The target is a DUF2199 domain-containing protein from Myroides.

Target sequence: MKYICADCGQEHEDWPALVFRAPDPYLALSEEEQANAELTKEICCIEEGEETQWYLRGVLTQYVYDACQYLDYGVWVSVSEASMKDYYEHYEDKEYKTTYFGWLVTNLPNYPANTSFGLPTNVEVDNSKGIPTILPHQGDSIFVKEFYEGISTEEALSRIDALLNK

Starting nanobody, numbered sequentially along the chain: QVQLVESGGGSVQAGGSLRLSCAASGYTSSTFIMAWFRQAPGKGDERVAVIVRIFGITNYADSVKGRFTISQDNAKNTVYLQMNSLKPEDTALYYCASLDGFRKDYEATNWGQGTQVTVSS

Backbone model:
């Protein structure tokens, strides 16, 4: 996991992605309700009465201003049914690019509750690159500020340690 | 956990047709994306058809495009593979599977034991 960085010439260790297995609305369900929901590595679908809630997994790439690498989070966003259908209609088209709107539905544990959850995002699809990229809209949240301004390597390592050694 | 049971396999002469069925029962949370795979002797697994069930979106391997059709019957919780213009190289164990994503890198999460299809010259 350690390597010599081609960009700066210094030894680095690859950071793990911090992956959340399911959207928080799914995790809040009873075991019986979870049994009736759909959850894959890519999507989650929850039926609530006659309405269907759709969730898509994406990557939040946290800028680390004093490192040669980024800290990736595997998170979940709620999207419209039309967006989910569009996503799957084009899944084999490697040239397809689009942007959906989504509400972030993952609480990042290094922030107080509801700091990241509920924020508006752009869900950027580029089928040449894998799962969608999640970009929070600009705003006053400390999470949004740190996302765009960056965090230190020390903070990134602290977040990794907290999630992997809890 | 979903249980997947295939049926409809058998022997047929080249040019013939078969219709395979995959009945899903039990816990249904993992059947959003269903696929048919085949495994021929001396070859790896090939994903021949996939369906995103709620949207009815389908895709096919080039080797079967135009000859095979994946479909579903929502009332029976069953996915089908209609195989037409069969060739000897279609001889394989066919099995259905649920997938945890649509992209190549995602793996099957549940699969059936399969049904044998043999196409003779």
């Amino acid at each position: 996991m350690k390597y010599i960085c081609a960009d700066c010439g210094q030894e680095h260790e690859d950071w793990p992605a911090l992956v959340f297995r399911a959207p928080d609305p799914y995790l809040a369900l009873s075991e019986e309700e979870q049994a009736n929901a759909e959850l894959t590595k890519e999507i989650c679908c929850i039926e609530e009465g006659e309405e269907t809630q759709w969730y898509l997994r994406g990557v939040l790439t946290q800028y680390v201003y004093d490192a040669c690498q980024y800290l990736d989070y595997g998170v979940w966003v709620s999207v419209s049914e039309a967006s989910m259908k569009d996503y799957y209609e084009h899944y084999e088209d490697k040239e397809y690019k689009t942007t959906y709107f989504g509400w972030l539905v993952t609480n990042l544990p290094n922030y107080p509750a509801n700091t990241s959850f509920g924020l508006p995002t752009n869900v950027e699809v580029d089928n040449s690159k894998g799962i969608p990229t999640i970009l929070p809209h600009q705003g006053d949240s400390i999470f949004v500020k740190e996302f765009y301004e960056g965090i230190s390597t020390e903070e990134a390592l602290s977040r990794i340690d907290a999630l992997l050694n809890k | 956990q979903v249980q997947l049971v295939e049926s409809g396999g058998g022997s047929v002469q080249a040019g013939g047709s078969l219709r395979l069925s995959c009945a899903a029962s039990g816990y249904t949370s993992s059947t959003f994306i269903m696929a048919w795979f085949r495994q021929a002797p001396g070859k790896g697994d090939e994903r021949v058809a996939v369906i995103v069930r709620i949207f009815g979106i389908t895709n096919y391997a080039d080797s079967v495009k135009g000859r095979f059709t994946i479909s579903q019957d929502n009332a029976k919780n069953t996915v089908y593979l209609q195989m037409n213009s069969l060739k000897p190289e279609d001889t394989a164990l066919y099995y259905c599977a649920s997938l945890d994503g649509f992209r190549k890198d995602y793996e099957a999460t549940n699969w059936g034991q399969g049904t044998q299809v043999t196409v003779s010259s």

All structures and binding effects here were computed, so experiments might show something different.

With Phe55Asp/Arg103Leu in the nanobody, the model predicted looser binding and found no reliable pose. Phe55, in CDR2, had lain against target Trp54, Glu81, Met84 and Lys85, a largely greasy surface that probably suited a carboxylate poorly. Arg103, in CDR3, had hydrogen-bonded to target Tyr87, Asn127 and the Gly130 backbone, which a leucine side chain could not do.

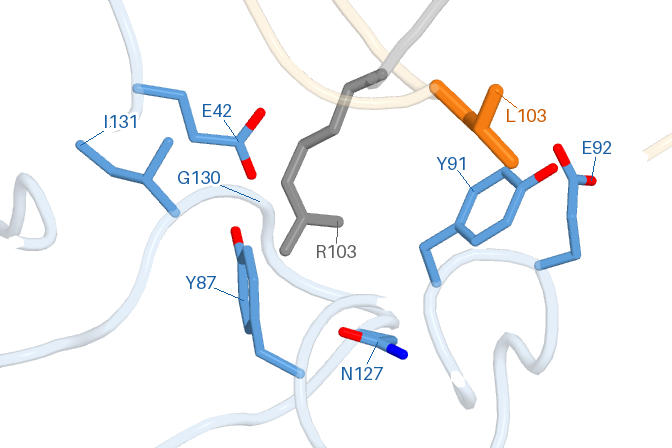
Arg103Leu laid onto the earlier pose near target Tyr87, Asn127 and Gly130, with the old side chain gray, the new one orange and the target blue. Only one of the repeated predictions is pictured each time, with dashes for its possible hydrogen bonds; the text goes by what most predictions agree on, which may be fewer bonds.

The predicted outcome of Ser29Asn/Val52Asp was a loss of binding, again without a dependable structure. Ser29, in CDR1, had only grazed the target, whereas Val52, in CDR2, had rested on the target's helical Tyr88. Burying a charge against that ring seemed the likelier cost.

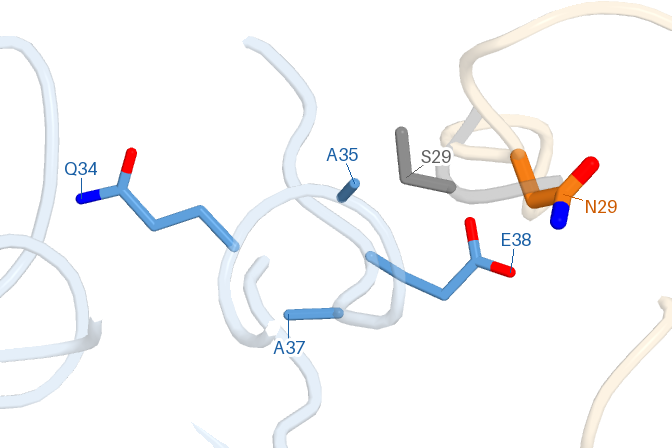
Ser29Asn beside target Ala35, Ala37 and Glu38.

Phe32Tyr/Asn59Asp was worth a look, because it impaired predicted binding, leaving the pose uncertain. Phe32, in CDR1, had nestled among target Glu38, Ile43, Trp54 and Tyr88, perhaps with no room for a hydroxyl. In CDR2, aspartate would have set a negative charge beside Asn59's partner, target Glu92.

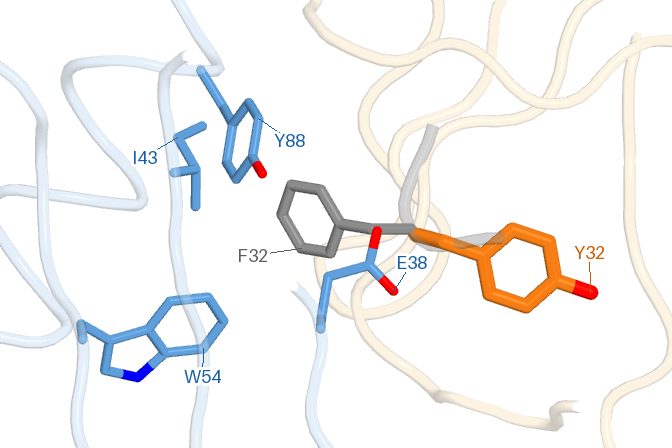
Phe32Tyr among target Glu38, Ile43, Trp54 and Tyr88.

Introducing Ile57Ser/Tyr106Ser gave weaker predicted binding and no convincing complex. Ile57, in CDR2, had covered target Tyr88 and Glu89, and Tyr106, in CDR3, had leaned on target Lys41 and Glu42. Serine was presumably too small to replace either contact.

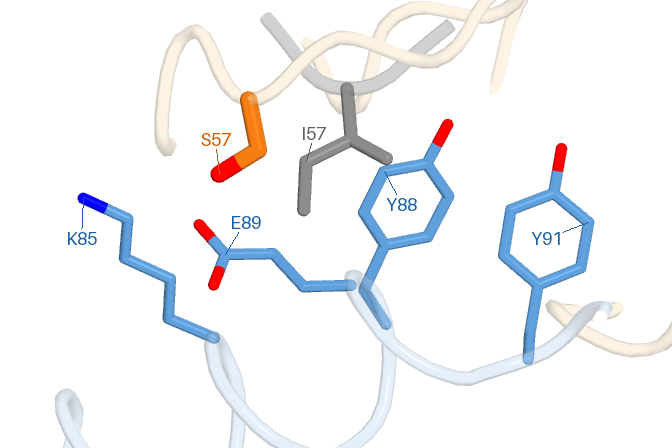
Ile57Ser near target Tyr88 and Glu89.

For Asn59Leu/Phe102Leu, the computed result was improved binding, and this mutant became the reference. Leu59 still touched target Glu92. Leu102, in CDR3, preserved both the backbone hydrogen bond to target Glu42 and the packing on target Tyr88 and Tyr91, so an aromatic ring appeared unnecessary there. Framework Arg47 lost its salt bridge to target Glu92, and the contacts did not explain the gain.

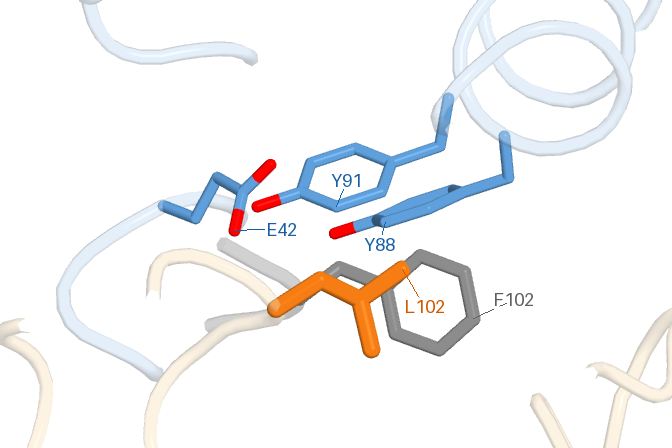
Phe102Leu against target Glu42, Tyr88 and Tyr91.

Ile57Phe/Tyr106Lys merited attention, as it sharply reduced predicted binding, with no trustworthy pose. Phenylalanine may have been too bulky for Ile57's place on the target helix, while lysine exchanged a ring for a positive charge next to target Lys41.

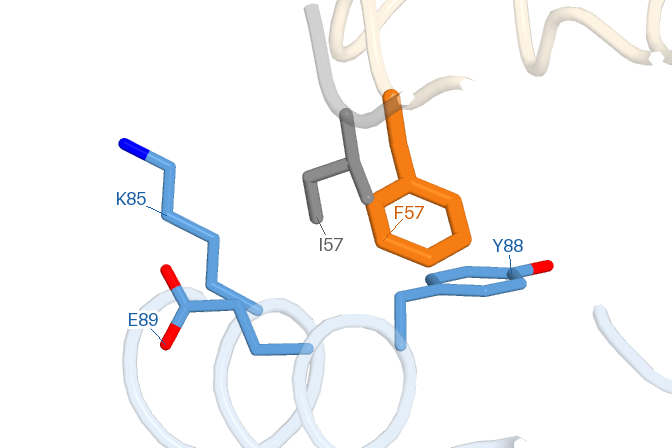
Ile57Phe near target Lys85, Tyr88 and Glu89.

When Thr31Ser/Tyr106Leu was introduced, modelled binding loosened. Thr31, in CDR1, had made a backbone hydrogen bond to target Glu38, which Ser31 merely brushed. Leu106 retained target Glu42 but no longer reached Lys41, and the binder's Asp100 traded its backbone hydrogen bond to target Thr40 for simple packing. Both substitutions thus seemed to slacken the hold on this target loop.

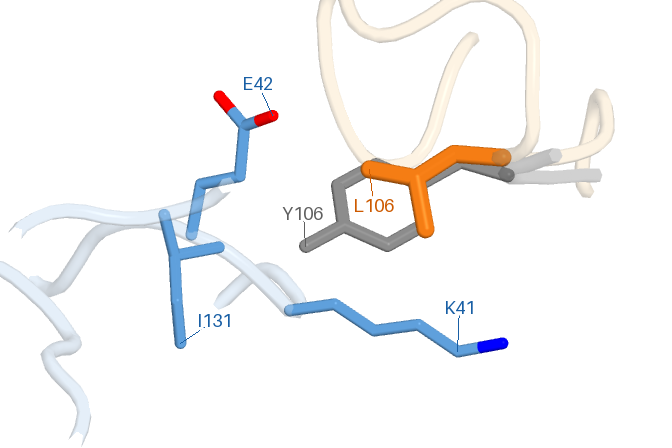
Tyr106Leu beside target Lys41 and Glu42.

The predicted effect of Val52Phe/Ile57His was a large loss, and the nanobody could not be placed with confidence. Both original side chains had sat on target Tyr88, and replacing compact, branched groups with rings probably crowded it.

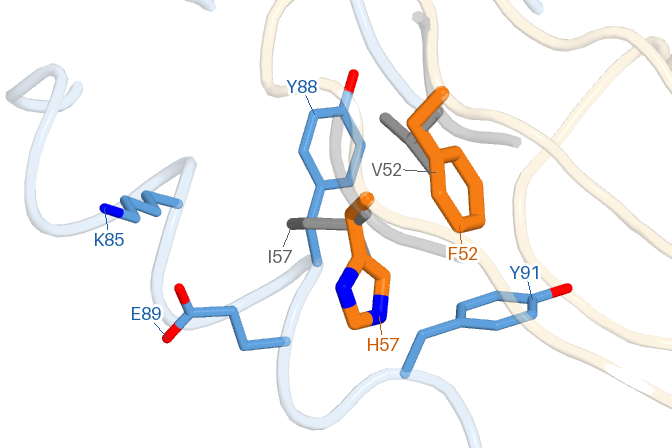
Val52Phe/Ile57His around target Tyr88 and Glu89.

Asp100Leu/Tyr106Arg deserved a look, since it severely impaired computed binding and yielded no settled pose. Asp100, in CDR3, had formed a salt bridge with target Lys41 and backbone hydrogen bonds to target Thr40 and Lys41. The mutant removed that acid and added a base nearby, plausibly turning attraction into repulsion.

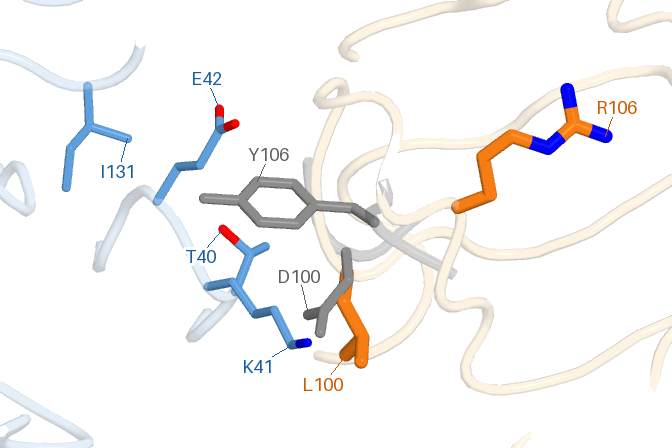
Asp100Leu/Tyr106Arg beside target Thr40, Lys41 and Glu42.

With Phe32Leu/Asp100Tyr, binding was predicted to weaken, and the pose was unreliable. Leucine offered less surface than Phe32 had presented to target Ile43, Trp54 and Tyr88, and tyrosine could not form the salt bridge to target Lys41. Their separate effects were unresolved.

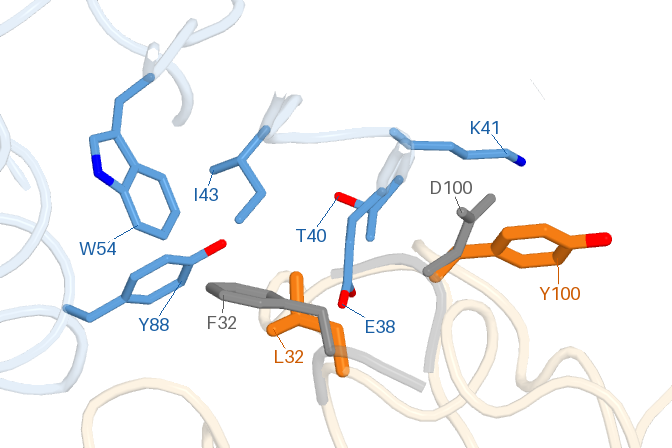
Phe32Leu/Asp100Tyr near target Lys41, Ile43, Trp54 and Tyr88.

The modelled outcome of Thr31Lys/Arg103Thr was poorer binding, in a shifted pose. Lys31 gave up the backbone bond to target Glu38 and only skimmed target Asn36 and Glu47. Thr103 kept a backbone bond to target Tyr91 but packed on Glu42 in place of Ile131. Binder Phe32 left target Tyr88, and Asp100 lost its backbone bonds. New salt bridges, from binder Arg47 and Glu107 to target Glu92 and Lys41 respectively, apparently did not compensate.

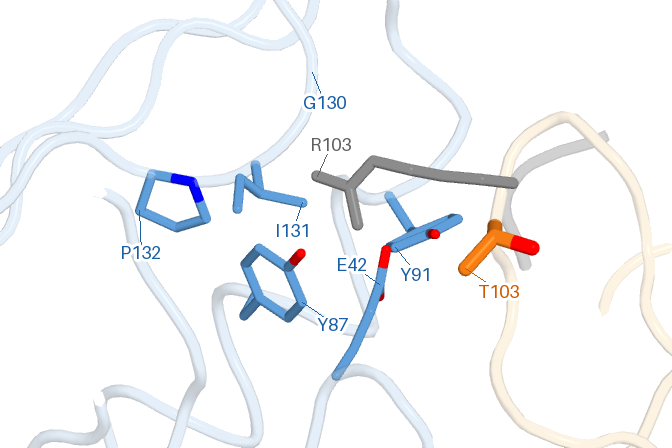
Arg103Thr near target Glu42, Tyr91 and Ile131.

Phe55Met/Tyr106Thr was of interest because it greatly weakened predicted binding, with no credible pose. Flexible methionine may have filled Phe55's site between target Trp54 and the helix less well. However, every mutant that replaced Tyr106 had fared worse, so losing that ring beside target Lys41 and Glu42 was just as plausible a cause.

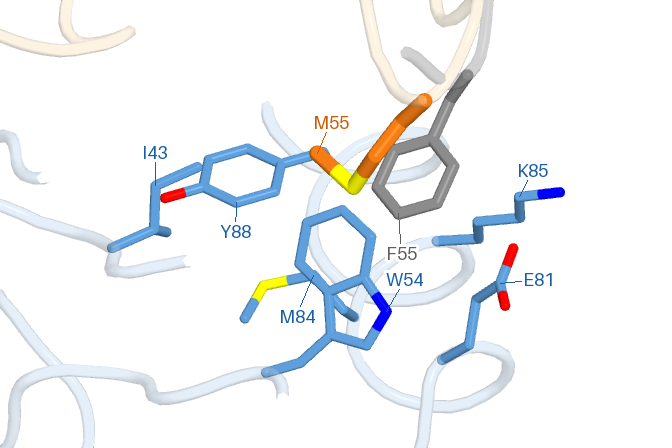
Phe55Met among target Trp54, Glu81, Met84, Lys85 and Tyr88.

Introducing Ser30Asn/Phe32Leu/Leu59Asn/Asp100Leu led to looser predicted binding. In CDR1, Asn30 bonded to target Glu38 through its backbone, replacing Ser30's hydrogen bond, while Leu32 touched target Glu38 and Trp54 but left Ile43 and Tyr88. Asn59 slipped off target Glu92, which paired with binder Arg47 again, and Arg103 left target Ile131. Leu100 still packed on target Lys41 but lacked the salt bridge and backbone pairing, again suggesting a role for aspartate.

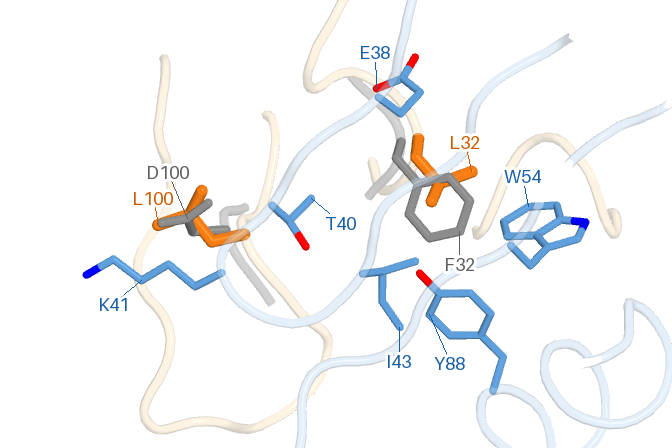
Phe32Leu/Asp100Leu near target Glu38, Thr40, Lys41 and Trp54.

For Ser29Asn/Ile54Arg, the predicted outcome was stronger binding, making this the new reference. Ile54, in CDR2, had simply packed on the target's Trp54. Arginine kept that contact and added a salt bridge to target Glu47 and a hydrogen bond to target Thr52, its length seemingly suiting an aromatic patch with an acidic rim. Asn29 reached the backbone of target Ala37, where serine had made no lasting contact. Binder Arg103 also regained target Tyr87 and Asn127, although it and Asp100 each lost a backbone bond. Either substitution could have contributed.

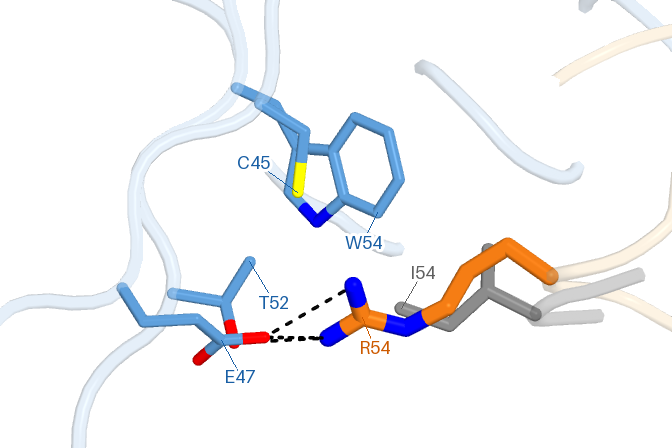
Ile54Arg beside target Glu47, Thr52 and Trp54.

Ile33Thr/Ile57Leu/Leu102Phe/Thr109Val was worth examining, as it lowered predicted binding substantially. In CDR1, Thr33 all but lost Ile33's contact with target Tyr88. Leu57 packed as isoleucine had, and position 109, in CDR3, stayed clear of the target. Phe102 still lay on target Tyr88 and Tyr91 but lacked Leu102's backbone bonds to target Glu42 and Tyr91. Binder Asn29 and Asp100 also lost hydrogen bonds, suggesting that the loops had seated less well.

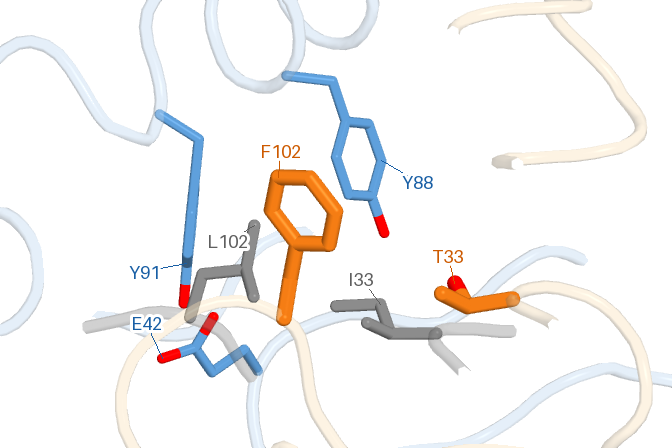
Ile33Thr/Leu102Phe near target Glu42, Tyr88 and Tyr91.

With Ser30Gly/Phe32Leu/Phe55Leu/Gly101Ser, predicted binding tightened, and the mutant replaced the reference. Gly30 made a backbone hydrogen bond to target Glu38, where serine had only grazed target Leu39. Both leucines withdrew from target Tyr88, but Leu32 added target Glu38 and Cys45 to Ile43 and Trp54, and Leu55 kept the ring's other partners. In CDR3, Ser101 hydrogen-bonded to target Glu42, which glycine had scarcely touched, and Arg103 formed a salt bridge with the same glutamate. These gains apparently outweighed the packing lost by binder Ile33 and Leu59. Leu32 had also appeared in weaker mutants, so its own contribution remained unclear.

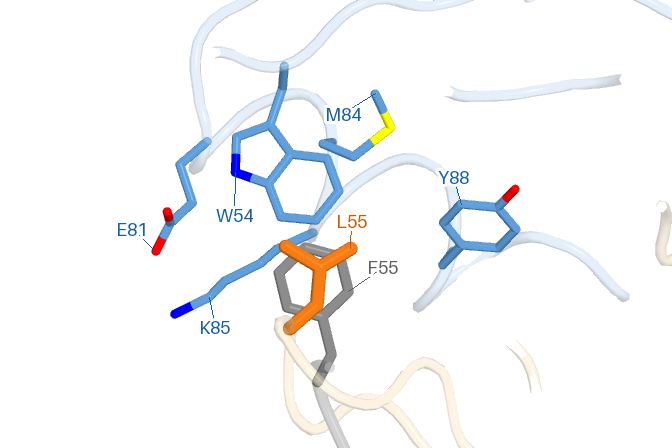
Phe55Leu against target Trp54, Glu81, Met84 and Lys85.

That mutant was the best overall, carrying Ser29Asn/Ser30Gly/Phe32Leu/Ile54Arg/Phe55Leu/Asn59Leu/Gly101Ser/Phe102Leu. Its predicted binding was far better than the starting nanobody's, though the interface was modelled with only moderate confidence.

Final sequence: QVQLVESGGGSVQAGGSLRLSCAASGYTNGTLIMAWFRQAPGKGDERVAVIVRRLGITLYADSVKGRFTISQDNAKNTVYLQMNSLKPEDTALYYCASLDSLRKDYEATNWGQGTQVTVSS

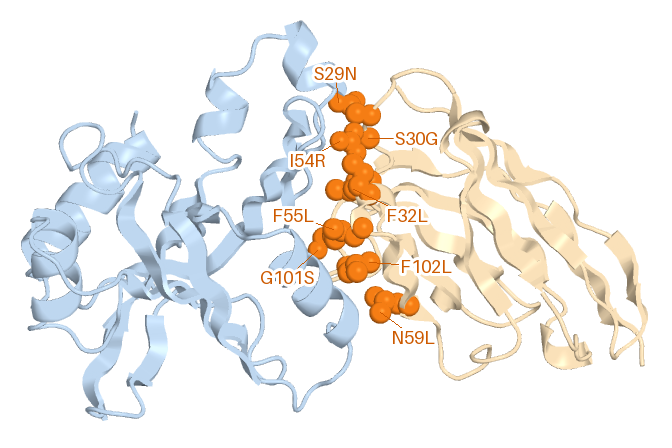
The final complex, with the target pale blue, the binder pale orange and the side chains that differ from the start as orange spheres.

Since substitutions always came in groups, the preferences at single positions were inferences. The predictions favored moderately sized hydrophobic side chains at the center: binder Leu32 and Leu55 around target Trp54, and Val52, Ile57 and Leu102 along target Tyr88 and Tyr91. Around these they favored polar partners for the target's acids and exposed backbone. Binder Arg54 met target Glu38 and Glu47, Asn29 and Gly30 bonded to the stretch from target Gln34 to Glu38, Asp100 lay along target Thr40 and Lys41, and Ser101 and Arg103 shared target Glu42.

The predictions disfavored acids on the hydrophobic surface at binder positions 52 and 55, and rings at 52 or 57. They also argued against replacing Thr31, Asp100, Arg103 or Tyr106, although that tyrosine was not among the main contacts in the final model.